# Design review of a minibinder against a Planctomycetaceae ferritin/DPS domain protein

The target was a ferritin/DPS protein domain-containing protein from Planctomycetaceae.

Target sequence: MTANSSAHRKLIHHNRSLSELAVQLKRSFLQYLAYTSPYIPPEAHSIWRTLGQLAETQLSHAEAILDLLSDRRFVALDSAFPMEFATHHYVSLNYLLRPLCLDQQQRASLARQAAHELMDDVEARPLLERIASGEALISQEIEKLQQGIAQN

Starting binder sequence: MSKEEIKEMVDYVLKKTKLEYPEGFDLEEFREGLFEILYDNFGEENPNEDLIKILEEIMKLALEHGYPKEEAAEAAFKIMGEAADFVMKKSS

Here is the predicted structure of the unmutated complex.
């Protein structure tokens, strides 16, 4: 087996991992909530606005990965949401924030794992390190929101 | 999580959510269905924690057990919220 064959298989693996991470960030529970736009009572609009900003930040992480893959001429996976929950529903923030915390902890873990696994990808590593830090900050912000509601 | 831990989570969730049950609701059959969903997604063999998938499965279970659509969605979010709480407490 030649060094070129091994390098090609490694690059294919790296690009598949990047594509999978981008899907995970675009199909997170945070993105699901932004997509479905549940009813939020007026007293919770500030918290909802914060969640919207965090969702935009997370989307920017996914788009940065997709930009790298585009530069590599790699066709990324499709991340469309299933439409089975495409109806409006009333859910209090207390029941949204806890699963959101859990999901976002998983997103942060996946990003950190990708940064570690692809540490020898000199183009992807600094991007993944920034994304992992950003996803961890999103997780921390959601935890603060969840704790603030529980105390009130 | 082990099967024993999943059983604990089911008991925790049902106690904490204090769901209003439809007429003729079979709690033990619902409990068994919920165990299967949570074990399949949080269990030892393949802990794939896709929360959207889990939420969908719980909603379908509630519909099968007589909840109208809006109440099934509310029940699913309540159950998922308490399950998430249980999982996070076990991680600390």
């Amino acid at each position: 087996m030649t060094a070129n064959s091994s390098a090609h298989r490694k690059l294919i693996h790296h690009n598949r991992s990047l594509s999978e991470l981008a899907v995970q960030l675009k199909r997170s529970f945070l993105q699901y909530l932004a997509y479905t736009s549940p009813y939020i009572p007026p007293e919770a609009h500030s918290i909802w606005r914060t969640l919207g900003q965090l969702a935009e930040t997370q989307l920017s992480h996914a788009e940065a990965i997709l930009d790298l893959l585009s530069d590599r001429r790699f066709v990324a996976l499709d991340s469309a949401f299933p439409m089975e929950f495409a109806t409006h529903h009333y859910v209090s923030l207390n029941y949204l924030l806890r699963p959101l915390c859990l999901d976002q902890q998983q997103r942060a873990s996946l990003a950190r794992q990708a940064a570690h696994e692809l540490m020898d990808d000199v183009e992807a590593r600094p991007l993944l390190e920034r994304i992992a830090s950003g996803e961890a900050l999103i997780s921390q912000e959601i935890e603060k929101l969840q704790q603030g509601i529980a105390q009130n | 999580m082990s099967k024993e831990e999943i059983k604990e989570m089911v008991d925790y969730v049902l106690k904490k959510t204090k769901l209003e049950y439809p007429e003729g609701f079979d709690l033990e059959e619902f409990r068994e269905g919920l165990f299967e969903i949570l074990y399949d997604n949080f269990g030892e063999e393949n802990p794939n924690e896709d929360l959207i998938k889990i939420l969908e499965e719980i909603m379908k279970l509630a519909l099968e057990h007589g909840y109208p659509k809006e109440e099934a969605a509310e029940a699913a979010f309540k159950i998922m919220g308490e399950a998430a709480d249980f999982v996070m407490k076990k991680s600390s």

All structures and outcomes below were computed with a structural model, so they are plausible predictions that have not been verified by experiment.

## 1. E56D and K69H

Pairing E56D in binder helix 3 with K69H in helix 4 left the predicted stability of the complex unchanged. Binder E56 had rested against target F85, close to the like charge of target E84. The shorter aspartate lost both neighbours and met target M83. Binder K69 had contacted target T87, whereas the histidine only grazed target A86. Relief of repulsion may have offset the lost packing, and the starting design remained the parent sequence.

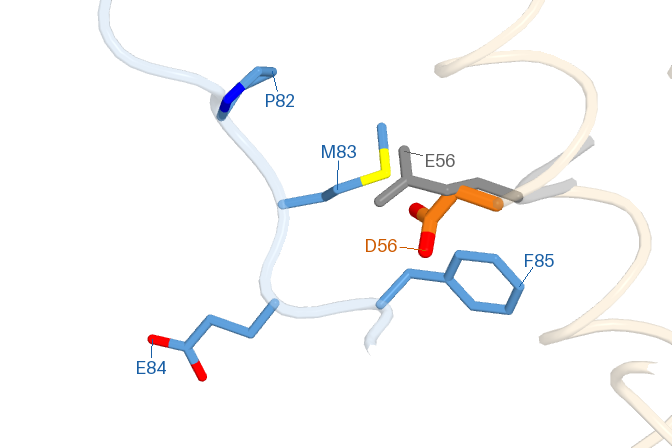
Binder E56D beside target P82, M83, E84 and F85, with the old side chain in gray, the new one in orange and target residues in blue. In every panel, a dashed line is a polar contact in that particular model; the text goes by what most predictions agree on, which may be fewer bonds.

## 2. I52K and E82R

Together, I52K in helix 3 and E82R in helix 4 were predicted to destabilize the complex severely. Binder I52 had sat among the target's aromatic F29, Y32 and F81, and binder E82 had formed a salt bridge with target R98. The variant could not be placed reliably on the target. Either burying a lysine among rings or facing one arginine with another could have been responsible.

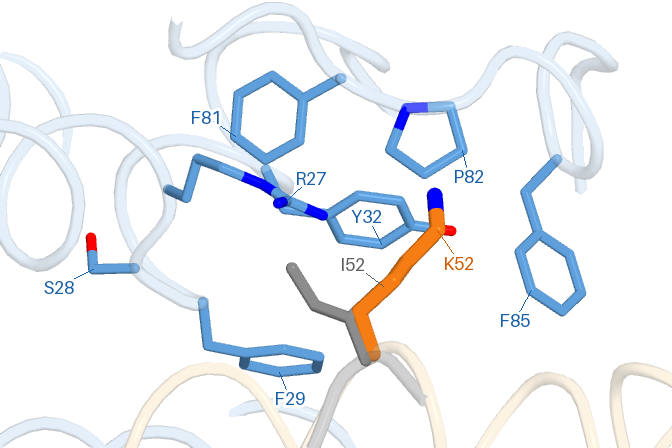
Binder I52K, overlaid on the parent pose, with target R27, S28, F29, Y32, F81, P82 and F85.

## 3. E49N and E56D

Combining E49N, in the loop before helix 3, with E56D made no appreciable difference to predicted stability. Binder E49 had only brushed target Q106 and R107, while the asparagine made a backbone hydrogen bond to R107. Binder D56 kept the contact with target F85, added M83 and escaped the charge of E84. A salt bridge also appeared between binder D50 and target R27. These apparent gains did not explain the flat result, and neither mutation was kept.

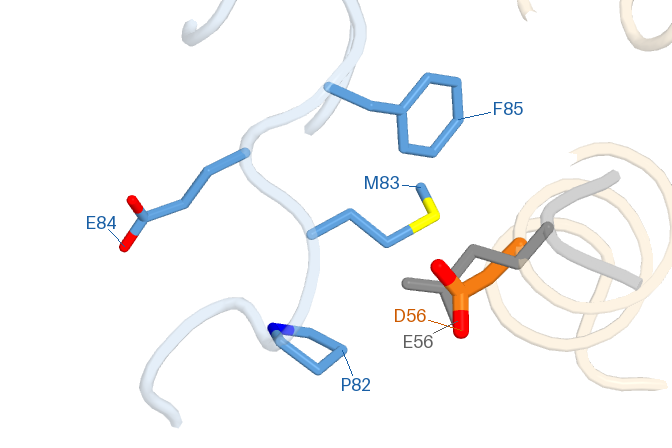
Binder E56D near target P82, M83, E84 and F85.

## 4. P47V

The loop mutation P47V was predicted to neither stabilize nor destabilize the complex. Neither proline nor valine made lasting contact with the target, which probably accounted for the tolerance. Elsewhere, binder E56 and A73 picked up target P82 and H88 respectively, while binder F77 lost target H89. The parent sequence was retained.

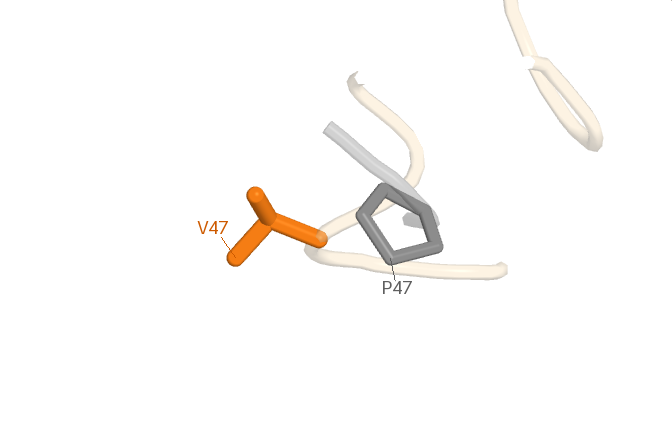
Binder P47V, with no target residue near enough to be drawn.

## 5. F77T

With F77T in helix 4, predicted stability held steady. The phenylalanine had lain against target H89, V91 and L96. Threonine kept the latter two and exchanged H89 for target Y95. A large aromatic ring therefore seemed dispensable here, although the mutation was not carried forward.

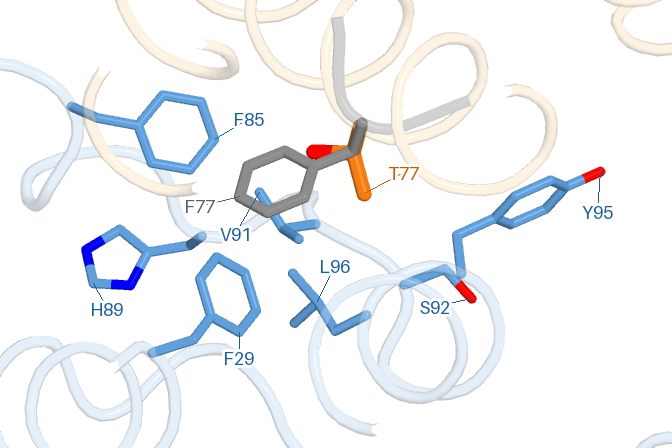
Binder F77T amid target F29, F85, H89, V91, S92, Y95 and L96.

## 6. K78Q

K78Q, also in helix 4, had a neutral predicted effect and was not adopted. Both lysine and glutamine leaned on target Y95, suggesting that the methylene groups of the side chain mattered more than its positive charge. New contacts from binder L55 to target Y32 and from binder F77 to target L33 brought no evident benefit.

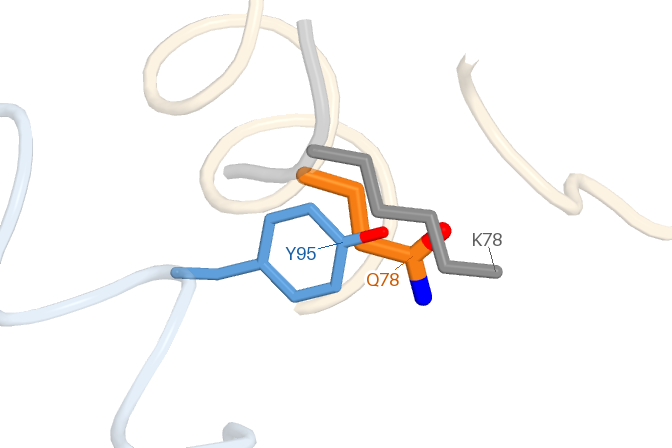
Binder K78Q next to target Y95.

## 7. L55M and F77D

The variant carrying L55M in helix 3 and F77D in helix 4 was predicted to destabilize the complex greatly. In the parent sequence, L55 had contacted target F29, and F77 had covered target H89, V91 and L96. No dependable arrangement emerged for the variant. The cost of stripping water from a carboxylate beside nonpolar residues was a plausible cause, but a contribution from the methionine could not be excluded.

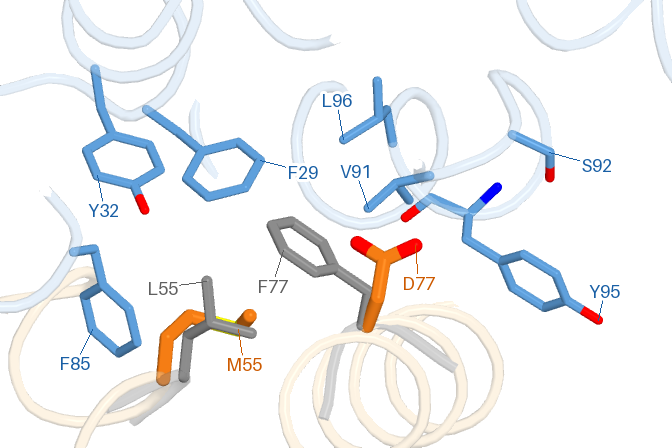
Binder F77D and L55M, superimposed on the parent pose, with target F29, Y32, F85, V91, S92, Y95 and L96.

## 8. A84R

A84R in helix 4 produced a large predicted destabilization. The alanine's methyl group had fitted against R98, P99 and L102 on a target helix, and with arginine the binder's placement became uncertain. The long side chain probably lacked room, and it would also have brought positive charge close to target R98.

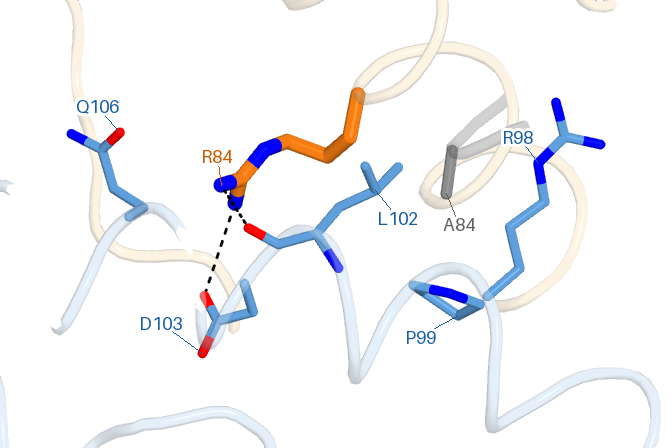
Binder A84R with target R98, P99, L102, D103 and Q106.

## 9. E49L

The loop mutation E49L was predicted to stabilize the complex. Where glutamate had skimmed target Q106 and R107, leucine settled against target L102 and Q106 and made a backbone hydrogen bond to Q106. The like-charge approach between binder E56 and target E84 also disappeared. Variant 3 had offered a backbone hydrogen bond and the same charge relief without benefit, so the added nonpolar packing seemed the likelier explanation. This variant became the parent sequence.

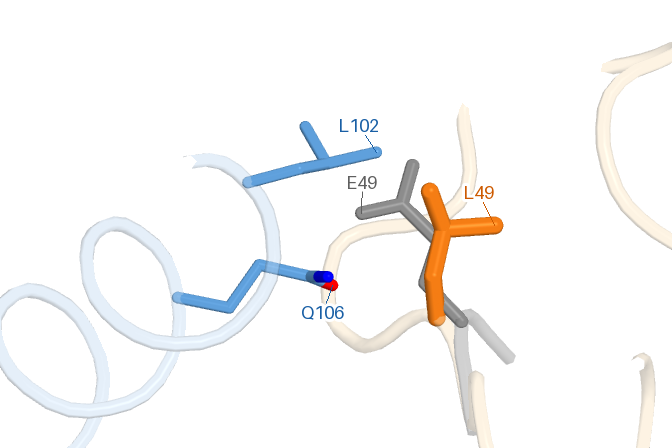
Binder E49L beside target L102 and Q106.

## 10. A84P

Introducing A84P into the new parent sequence was predicted to destabilize the complex. Of the alanine's target partners, R98, P99 and L102, proline retained only L102. Binder M88 also lost target C101, although binder I52 gained target F29. Proline cannot donate a backbone hydrogen bond and may have distorted this part of helix 4.

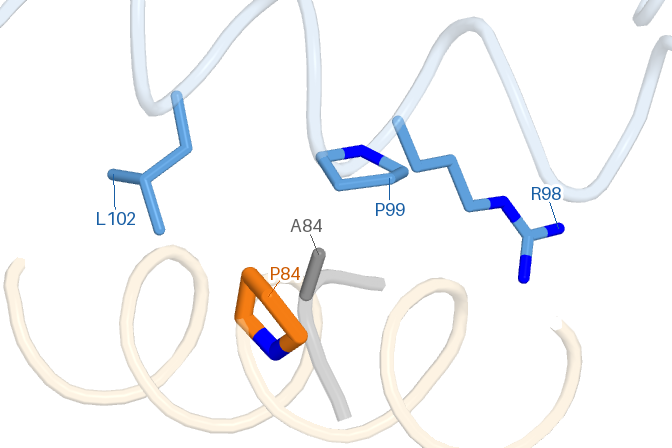
Binder A84P facing target R98, P99 and L102.

## 11. L51K

L51K, near the start of helix 3, sharply destabilized the modelled complex. Leucine had lain against target P99 and D103, whereas the lysine variant had no trustworthy docked position. Although lysine might have paired with target D103, the penalty for putting a charge into a packed site probably outweighed any attraction.

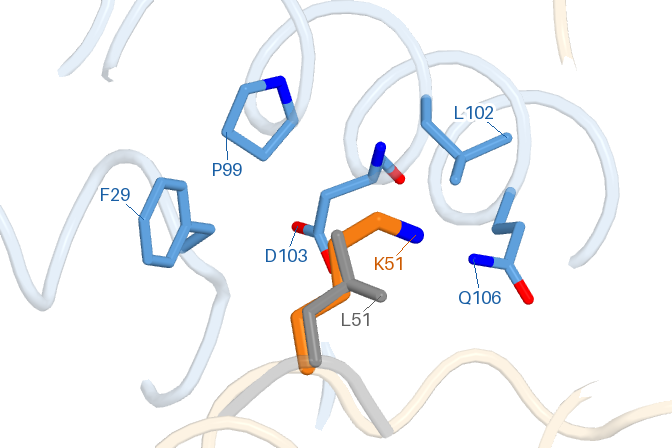
Binder L51K, laid over the parent pose, with target F29, P99, L102, D103 and Q106.

## 12. L55R

For L55R, one turn further along helix 3, the prediction was strong destabilization. In the parent sequence, the leucine had nestled against target Y32 and F85. The variant's binding geometry was unresolved, so its contacts could not be read. A long, charged side chain was presumably a poor substitute for leucine on this aromatic surface.

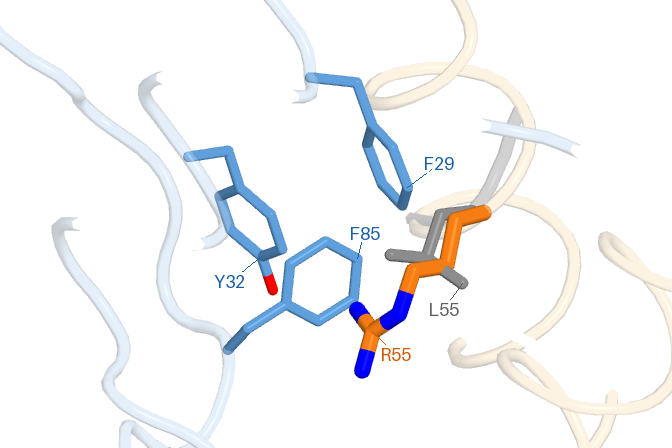
Binder L55R, overlaid on the parent pose, with target F29, Y32 and F85.

## 13. A84H

The helix 4 mutation A84H was predicted to destabilize the complex heavily. The alanine's close fit against target R98, P99 and L102 gave way to an unreliable placement of the binder. Histidine is mostly uncharged at neutral pH, so bulk seemed to be the problem it shared with arginine. Taken with the proline result, this pointed to a need for a small residue that suits a helix.

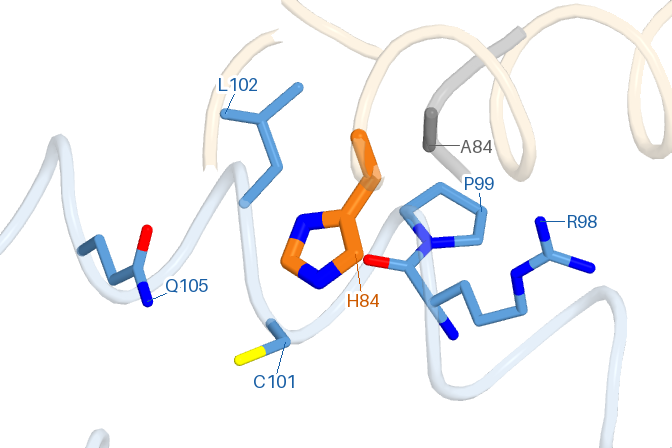
Binder A84H among target R98, P99, C101, L102 and Q105.

## 14. E56D and F77H

E56D in helix 3 and F77H in helix 4 were jointly predicted to destabilize the complex. The binder shifted to a different pose, in which D56 lost target F85 and found no lasting replacement. Binder F77 had contacted target V91 and L96, but the histidine lay against target T36 and hydrogen-bonded to its backbone. Because E56D had appeared in neutral variants, the histidine was the likelier cause, although it was not tested alone.

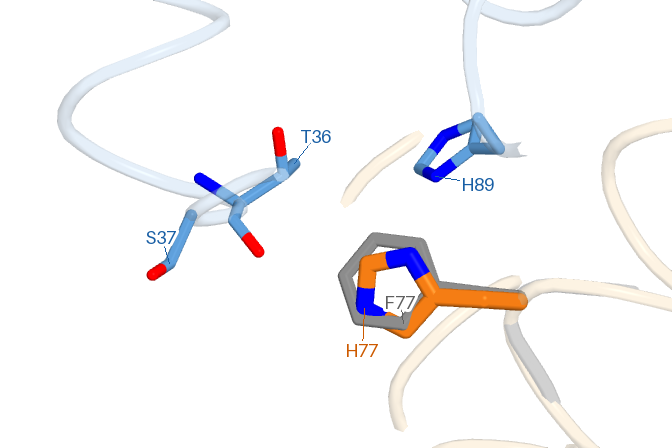
Binder F77H, with the parent binder superimposed on the new pose, near target T36, S37 and H89.

## 15. K78D

K78D in helix 4 led to a predicted destabilization. Lysine had rested on target Y95, which aspartate scarcely reached. Since glutamine had been tolerated, loss of the positive charge alone was an unlikely explanation. Aspartate's short reach, negative charge or low helix propensity could each have contributed.

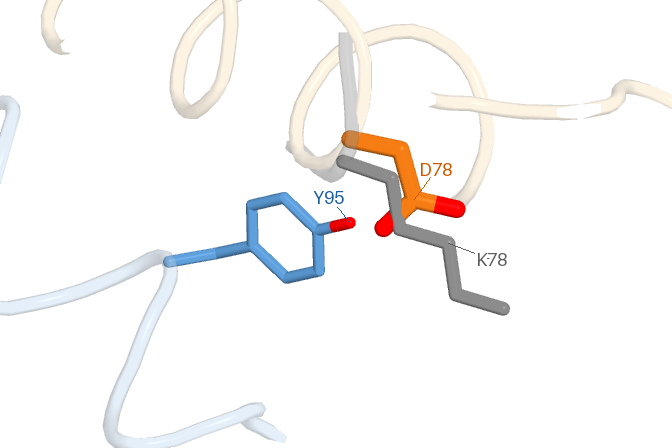
Binder K78D alongside target Y95.

## 16. K69E

Predicted stability was essentially the same after K69E, a charge reversal in helix 4. The lysine had made only glancing contact with target E84 and A86, and the glutamate made none that persisted, while binder A73 gained target H89. Binder position 69 appeared peripheral, and the parent sequence still carried only E49L.

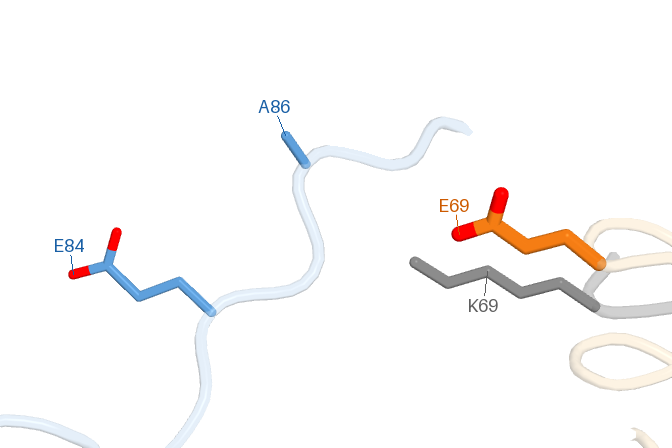
Binder K69E near target E84 and A86.

## 17. L51Y

L51Y in helix 3 was predicted to stabilize the complex. Leucine had contacted target P99 and D103, whereas tyrosine lay across target L102 and D103. In addition, binder N48 gained a hydrogen bond to target Q24, and binder M88 reached target R98. Unlike lysine, tyrosine offered a broad, uncharged surface, which may have seated the binder better against the target helix. L51Y joined E49L in the parent sequence.

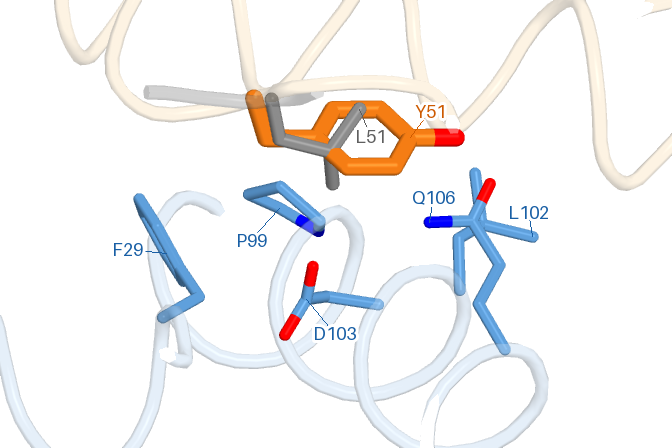
Binder L51Y with target F29, P99, L102, D103 and Q106.

## 18. I52P and F77S

The combination of I52P in helix 3 and F77S in helix 4 was predicted to stabilize the complex greatly, and both were kept. In the parent sequence I52 had contacted only target Y32, while proline engaged target F29, Y32 and F81. Binder F77 had lain on target V91 and L96. Serine hydrogen-bonded to the backbone of target S92 and fitted against S92, Y95 and L96. Elsewhere, binder Y51 gained target P99, binder L55 gained target L96, and binder E56 formed a hydrogen bond with target Y32.

Proline packs well against aromatic rings and is often tolerated near the start of a helix, and the smaller side chains may have let both helices sit closer to the target. Neither mutation was tested alone, so the gain could not be assigned to either.

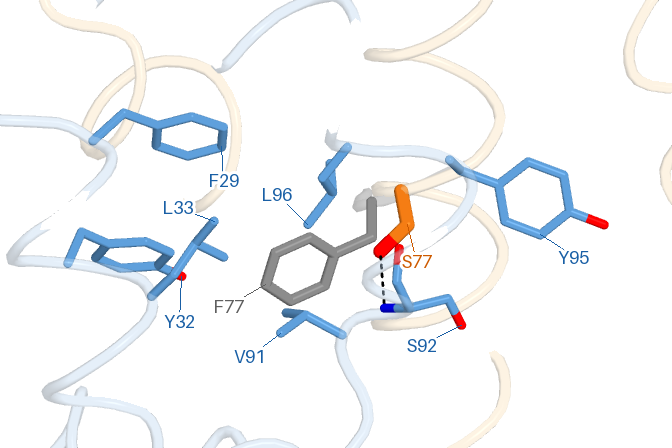
Binder F77S amid target F29, Y32, L33, V91, S92, Y95 and L96.

## The resulting design and the target's preferences

Variant 18, carrying E49L, L51Y, I52P and F77S, ranked highest overall. Its interface was modelled with confidence, and its complex was predicted to be far more stable than that of the starting design.

Final binder sequence: MSKEEIKEMVDYVLKKTKLEYPEGFDLEEFREGLFEILYDNFGEENPNLDYPKILEEIMKLALEHGYPKEEAAEAASKIMGEAADFVMKKSS

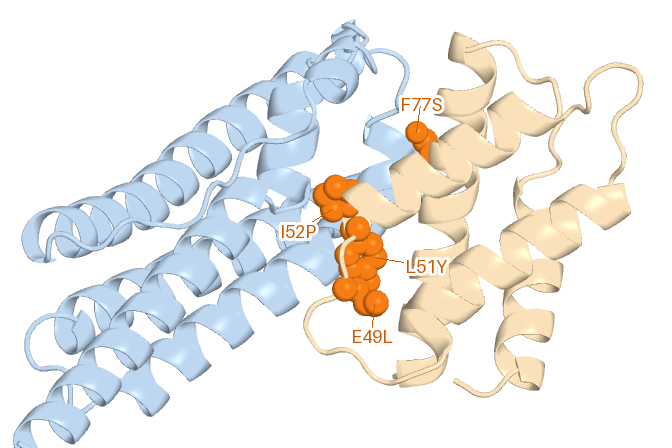
The whole final complex, with the target in pale blue, the binder in pale orange and the side chains of E49L, L51Y, I52P and F77S as orange spheres.

On binder helix 3, the predictions favored uncharged side chains with good packing surfaces at positions 51, 52 and 55. Binder Y51 spanned target F29, P99, L102 and D103, while binder P52 and L55 shared the target's F29 and Y32 rings. Beside them, binder E56 hydrogen-bonded to target Y32 and H88, and no variant that shortened it to aspartate brought a gain. In the preceding loop, binder N48 supplied hydrogen bonds to target Q24 and R107. Leucine was favored at binder position 49, although only its backbone hydrogen bond to target Q106 persisted in the final model.

On helix 4, the predictions favored alanine at position 84, against target R98 and P99, and a side chain at 78 long enough to reach target Y95, such as lysine or glutamine. Binder position 77 accepted small hydroxyl residues, with serine featuring in the best design alongside P52. Binder E82 and D85 formed salt bridges with target R98, and binder M80, V87 and M88 covered the target's P99 and L102 patch, though none of these was tested individually. Binder positions 47 and 69 tolerated the mutations tried.

The predictions argued against positive charge at binder positions 51 and 55, bulk or proline at 84, and aspartate at 78. On the less certain evidence of paired mutations, they also disfavored lysine at 52, arginine at 82, and aspartate or histidine at 77.